Reading the interface of a minibinder for Stringent starvation protein B

The starting design is a 73-residue minibinder that rests strands and loops against Stringent starvation protein B from Hydrogenimonas. It meets the target through both side-chain packing and backbone hydrogen bonds.

Target sequence: MIVKLVNSPDFRDMMQAHLKDMIAFLLDEGLAFGLLCNIEHVDFDPPLPSELYEQLPSVTLFMIAGYTFESFELSERKIYFEAGFGPQNFGSVVSMPILAVLQVIVEETPLLINMALPQETEEIQKEKPGEKSSMEAFLSNPENRKFIKKS

Starting binder: QLFPPFLKIIDIEKDGDEATVTLEDKDGNLYEADADGYPVDDLLPEAYLPSDDSVALFTKDGNQMIAPAKRIN

Predicted starting complex, target first:
Amino acid sequence: MIVKLVNSPDFRDMMQAHLKDMIAFLLDEGLAFGLLCNIEHVDFDPPLPSELYEQLPSVTLFMIAGYTFESFELSERKIYFEAGFGPQNFGSVVSMPILAVLQVIVEETPLLINMALPQETEEIQKEKPGEKSSMEAFLSNPENRKFIKKS
Amino acid sequence: QLFPPFLKIIDIEKDGDEATVTLEDKDGNLYEADADGYPVDDLLPEAYLPSDDSVALFTKDGNQMIAPAKRIN
Repeated sequence: MIVKLVNSPDFRDMMQAHLKDMIAFLLDEGLAFGLLCNIEHVDFDPPLPSELYEQLPSVTLFMIAGYTFESFELSERKIYFEAGFGPQNFGSVVSMPILAVLQVIVEETPLLINMALPQETEEIQKEKPGEKSSMEAFLSNPENRKFIKKS
Repeated sequence: QLFPPFLKIIDIEKDGDEATVTLEDKDGNLYEADADGYPVDDLLPEAYLPSDDSVALFTKDGNQMIAPAKRIN
């Protein structure tokens, strides 16, 4: 049940809007914040040297502070910021879908937790029958059909 | 599982280009990180454990460094 709900298009749209609104609020207040991200959806331009990229955990925290905060750009569906990596401060533009953000954190406290997955890339690359079966099971329940109708 | 295991820097010992950072989690566990060559004077106190053998450190500008680390207590 829950897996199908959090993968629905309506839930993704709602979470994307909430993430965008929360991040925009923190930017407007001038408050530093953390973004806990699924690294597989994050792009680096220029790409990080292999030794730096391989050190990043699959769930990576980015600290948006100082210059990284000043460089931060937020569009309808994507995030961009400039950051340095490693002891020699290798510079790269970091970009990701907003939905790649798992948590928005201030002072070690998650202010917003995103349970939705980035749409198409994640689902296309995941060939796990169980997730599709859970989605089909969710929609087979008549009471869940109300999520199909729109006003 | 979605939140990182946060640490706080409690001490920095620097000798030329060599540097050692001591960190503490909320349970009182202590960690020691090898921060040789890092700009340790610019580090934020916030850090976290991305793995059993390393710590992620951040500067005031949001730059990130992964340093080798070990638990010491």

All structures and binding outcomes here are computed from models, not measured. Each candidate is compared with the parent, the best design up to that point.

Binder Y48, on a strand, packs against target L61 and hydrogen-bonds to its backbone. Is the binder worse after Y48→Q? Yes, it is predicted to bind far worse. Glutamine bonds to the backbone of target V59 and L61 and packs against T60 and L61, so the contacts alone do not explain the drop.

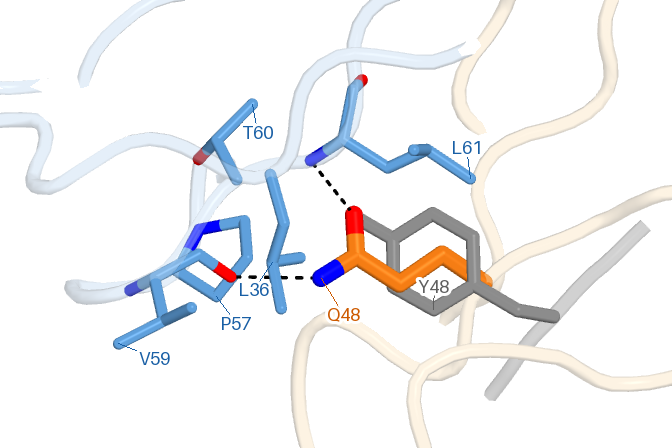
Y48→Q beside target V59, T60 and L61, with the old side chain gray, the new one orange and target residues blue. Here and below, any dashes link polar atoms that lie close in one sampled model; the description keeps to bonds found in a majority of the models.

Binder F6, also on a strand, lies against target L61, I105 and E108. Does F6→R at least equal the parent? No, its predicted binding falls far short. Arginine keeps only E108, and binder L2 and P4 lose contacts with target Q103 and I105. A charged side chain probably suits the nonpolar L61 and I105 poorly.

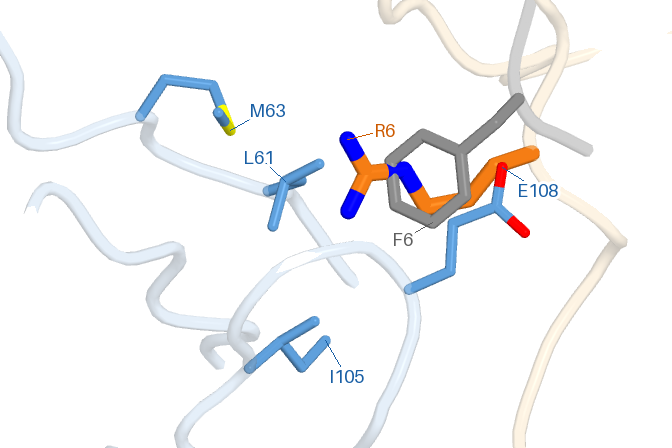
F6→R with target L61, I105 and E108.

Binder N63 sits against target G84, hydrogen-bonding to its backbone and to N89. Would binding stay the same with N63→L? No, it is expected to decrease. Leucine packs against target G84, F85 and N89, but its side chain cannot form hydrogen bonds. The extra packing apparently fails to replace them.

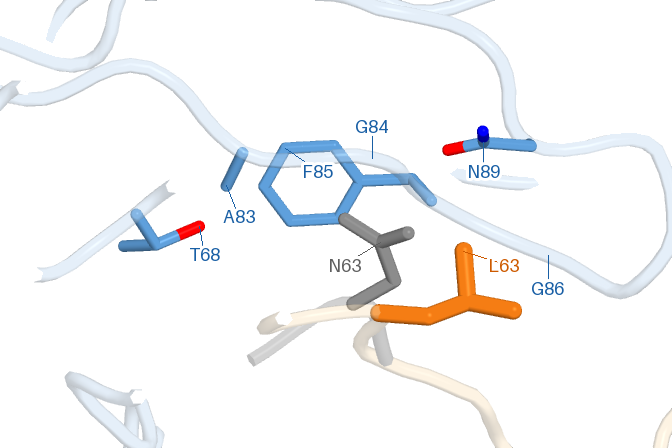
N63→L with target G84, F85 and N89.

Binder D61, in a loop, packs against target Y67 and hydrogen-bonds to its backbone and to T68. Does D61→Y make a worse binder? Yes, far worse in the model. Tyrosine only grazes Y67, and neighboring binder K60 and G62 lose their backbone bonds to target G66 and A65. The bulky ring likely disrupts a closely fitted loop.

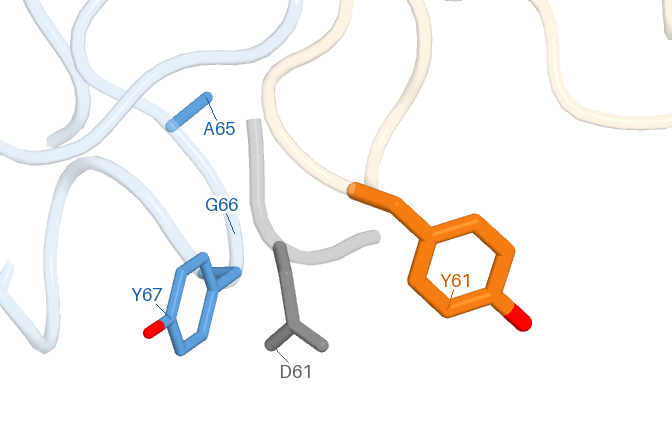
D61→Y with target A65, G66 and Y67.

Back at binder N63, with its bonds to target G84 and N89, can N63→S hold the parent's level? Yes, it roughly matches the predicted binding, though the parent stays. Serine preserves both hydrogen bonds. Set beside leucine, this suggests that polar bonding matters more here than bulk.

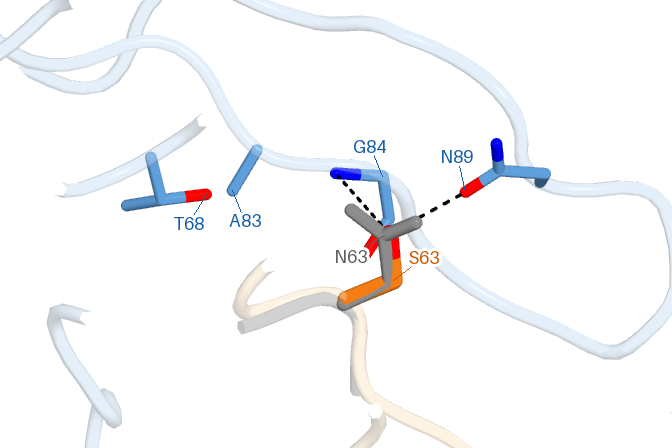
N63→S with target G84 and N89.

Binder Y38, in a loop, rests on target P87. Would Y38→F leave binding unchanged? No, predicted binding increases, and this candidate becomes the parent. The ring now packs against target G86. Removing the hydroxyl may ease its fit against this loop, although so small a shift in contacts offers little explanation.

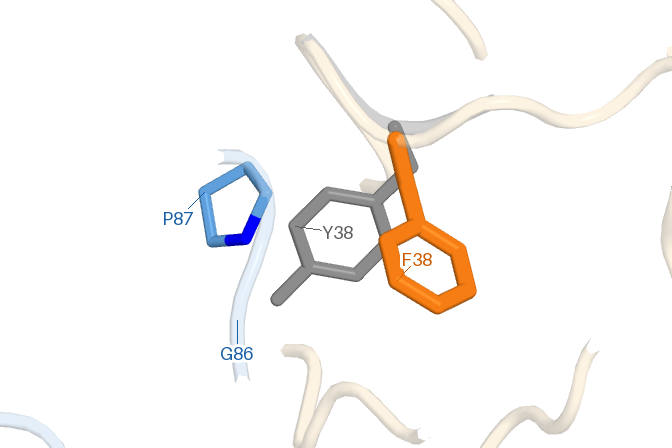
Y38→F near target G86 and P87, with the old binder overlaid on the new pose.

Binder P4, in a loop, packs against target L36 and I105. Is the binder worse with P4→E? Yes, modeled binding weakens. Glutamate finds no lasting partner, and binder L2 loses its backbone bond to target Q103. Proline probably supplies both a nonpolar surface and useful stiffness.

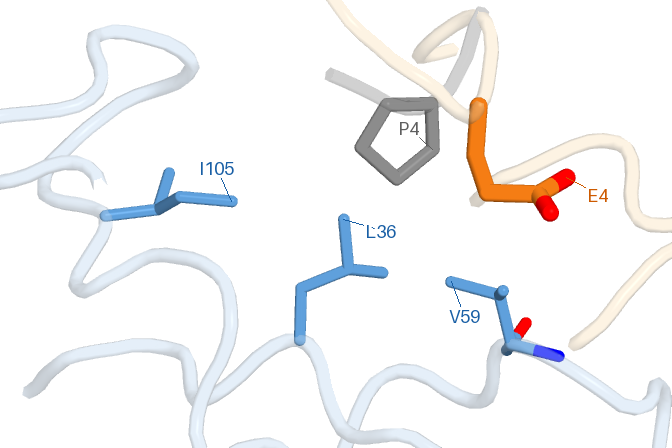
P4→E with target L36, V59 and I105.

Binder Y48 still packs against target L61 and bonds to its backbone. Is Y48→A as good as the parent? Yes, the prediction is about level, and the substitution is not carried forward. Alanine scarcely reaches L61, so the ring appears dispensable in this parent. The earlier drop with glutamine may therefore reflect what was added more than what was removed.

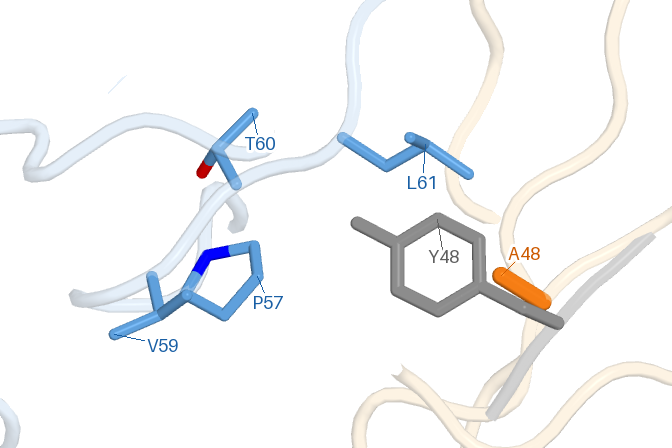
Y48→A with target V59, T60 and L61.

If that same tyrosine on target L61 is changed by Y48→R, does binding stay put? No, it is predicted to decrease. Arginine packs against L61 without the hydrogen bond, while binder F6 loses target L61 and I105. Since alanine was tolerated, the likelier problem is a long, charged side chain disturbing its neighbors.

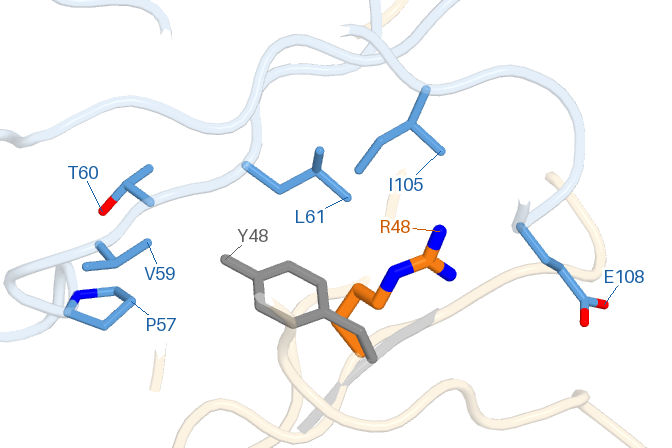
Y48→R with target V59, L61, I105 and E108.

Binder F6 continues to touch target L61, I105 and E108. Is F6→R worse in the parent that carries F38? Yes, predicted binding is again far worse. Arginine forms a salt bridge with E108 this time, but leaves L61 and I105. The charge pair seems a poor trade for nonpolar packing.

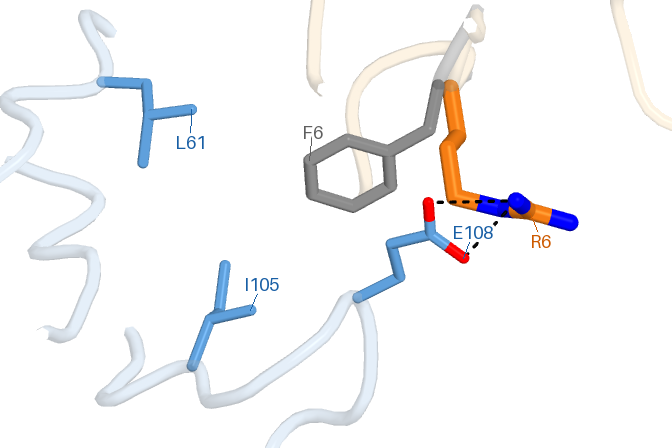
F6→R beside target L61, I105 and E108.

Against those same three target residues, does F6→W measure up to the parent? Yes, computed binding is about equal, and the parent is retained. Tryptophan keeps all three contacts and adds a hydrogen bond to the E108 backbone. Either ring can apparently cover this patch, with no clear benefit from the extra bond.

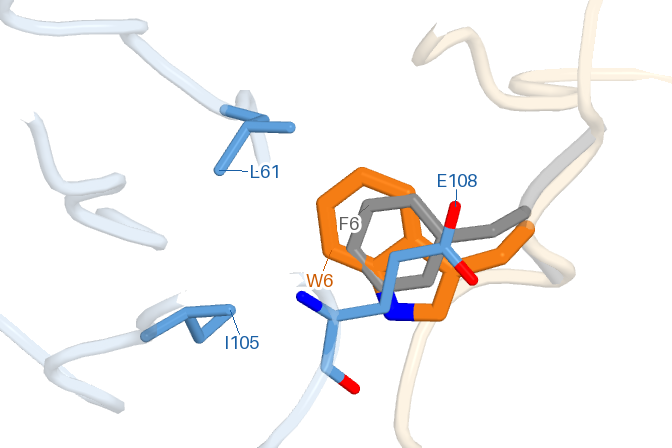
F6→W with target L61, I105 and E108.

Binder L44, in a loop, packs against target M63 in the current parent. Would binding be the same after L44→E? No, it is predicted to increase, making this the new parent. Glutamate has no persistent target contact. Elsewhere, binder F38 touches target P87, and binder Y48 gains target L36 and moves its backbone-directed bond from L61 to V59. The benefit may come indirectly from this resettling.

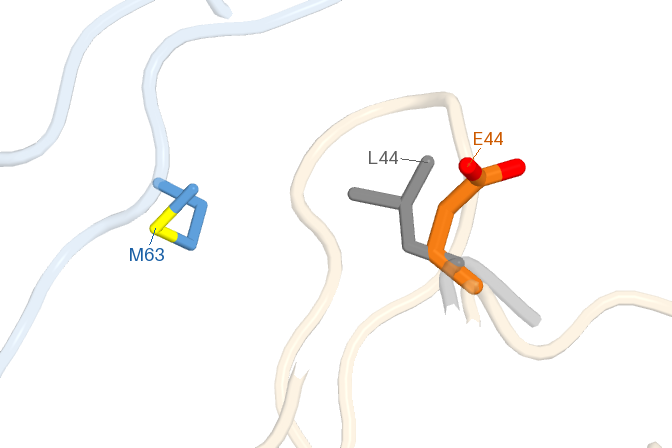
L44→E with target M63.

Binder Y48 now packs against target L36 and L61 and bonds to the V59 backbone. Does Y48→A give a worse binder here? Yes, far worse by prediction. Alanine again hardly meets L61, and binder D61 and N63 lose bonds to target Y67, T68 and G84. The tyrosine seems to matter more alongside E44, so tolerance in one parent need not transfer to another.

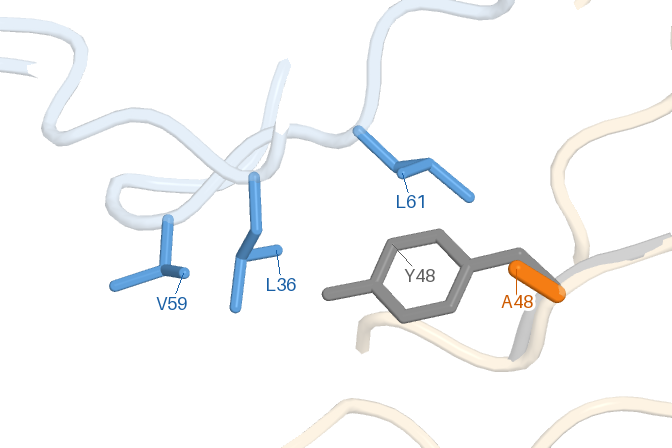
Y48→A with target L36, V59 and L61.

Binder F3, in a loop, lies against target P110 in this parent. Does F3→K keep up with the parent? No, modeled binding falls far below it. Lysine still touches P110, though binder Y48 loses target L36. A flexible, charged chain is plausibly a poorer partner for proline than a flat ring, but the contacts only partly account for the drop.

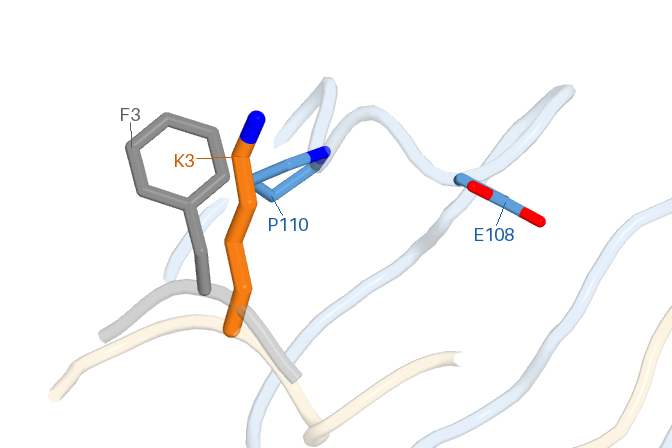
F3→K with target E108 and P110.

Binder L2 hydrogen-bonds through its backbone to target Q103. Would L2→S leave binding as it is? No, a large decrease is predicted. Serine holds no stable contact, and binder Y48 loses target L36 and V59. Serine has the same backbone atoms, so leucine's side chain may help by positioning this end of the binder.

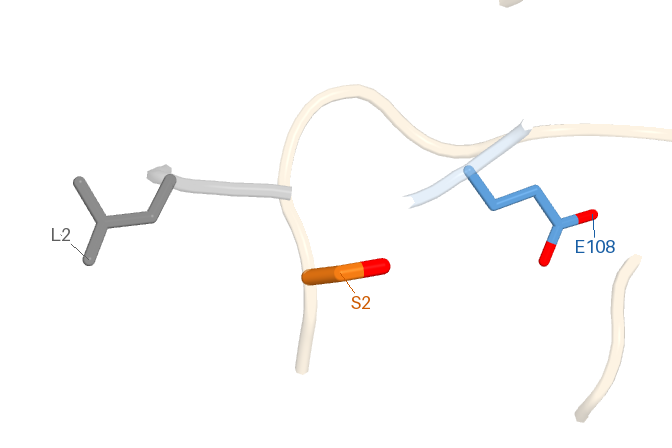
L2→S with target E108, the old binder overlaid on the new pose.

Binder E46, on a strand, packs against target E108, bringing two negative charges close together. Is the binder worse after E46→T? No, it is predicted to bind about the same, and the parent stays. Threonine keeps the packing and replaces the like-charge pairing with a hydrogen bond. The repulsion was perhaps mild to begin with.

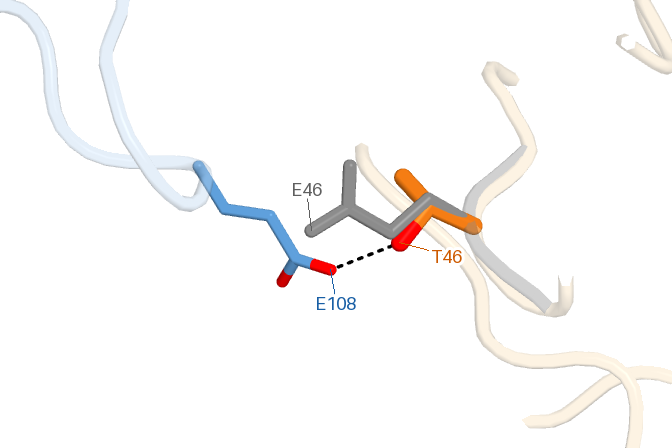
E46→T with target E108, the old binder overlaid on the new pose.

The best design overall carries Y38→F/L44→E. It is predicted to bind better than the start, with a confidently modeled interface.

Final binder: QLFPPFLKIIDIEKDGDEATVTLEDKDGNLYEADADGFPVDDLEPEAYLPSDDSVALFTKDGNQMIAPAKRIN

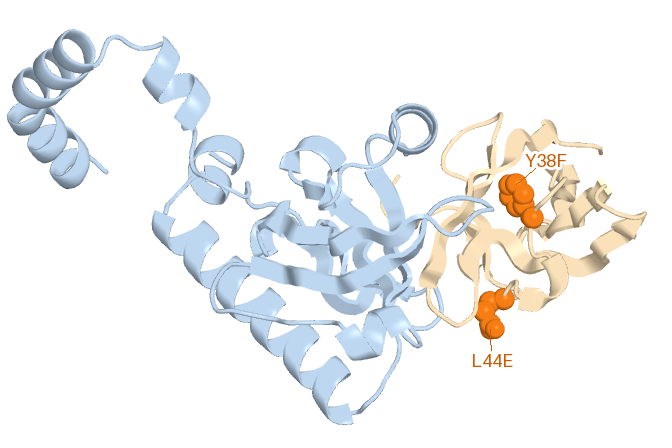
The final complex, with the target pale blue, the binder pale orange and side chains that differ from the start as orange spheres.

For this target, the predictions favor nonpolar cover over L36, L61, I105 and P110. On the binder, that means phenylalanine or tryptophan at 6, phenylalanine at 3 and proline at 4, with leucine at 2 apparently supporting them. They favor keeping tyrosine at 48, especially alongside glutamate at 44, and phenylalanine at 38 against target G86 and P87.

Along the target's backbone, they favor compact polar side chains: binder D61 against Y67 and T68, and asparagine or serine at 63 against G84 and N89. Binder F58 and Q64 also contact the target but were never varied, while position 46 accepts glutamate or threonine. The predictions argue against charged residues at binder positions 3, 4 and 6, glutamine or arginine at 48, serine at 2, and trading the hydrogen bonds at 61 or 63 for bulk.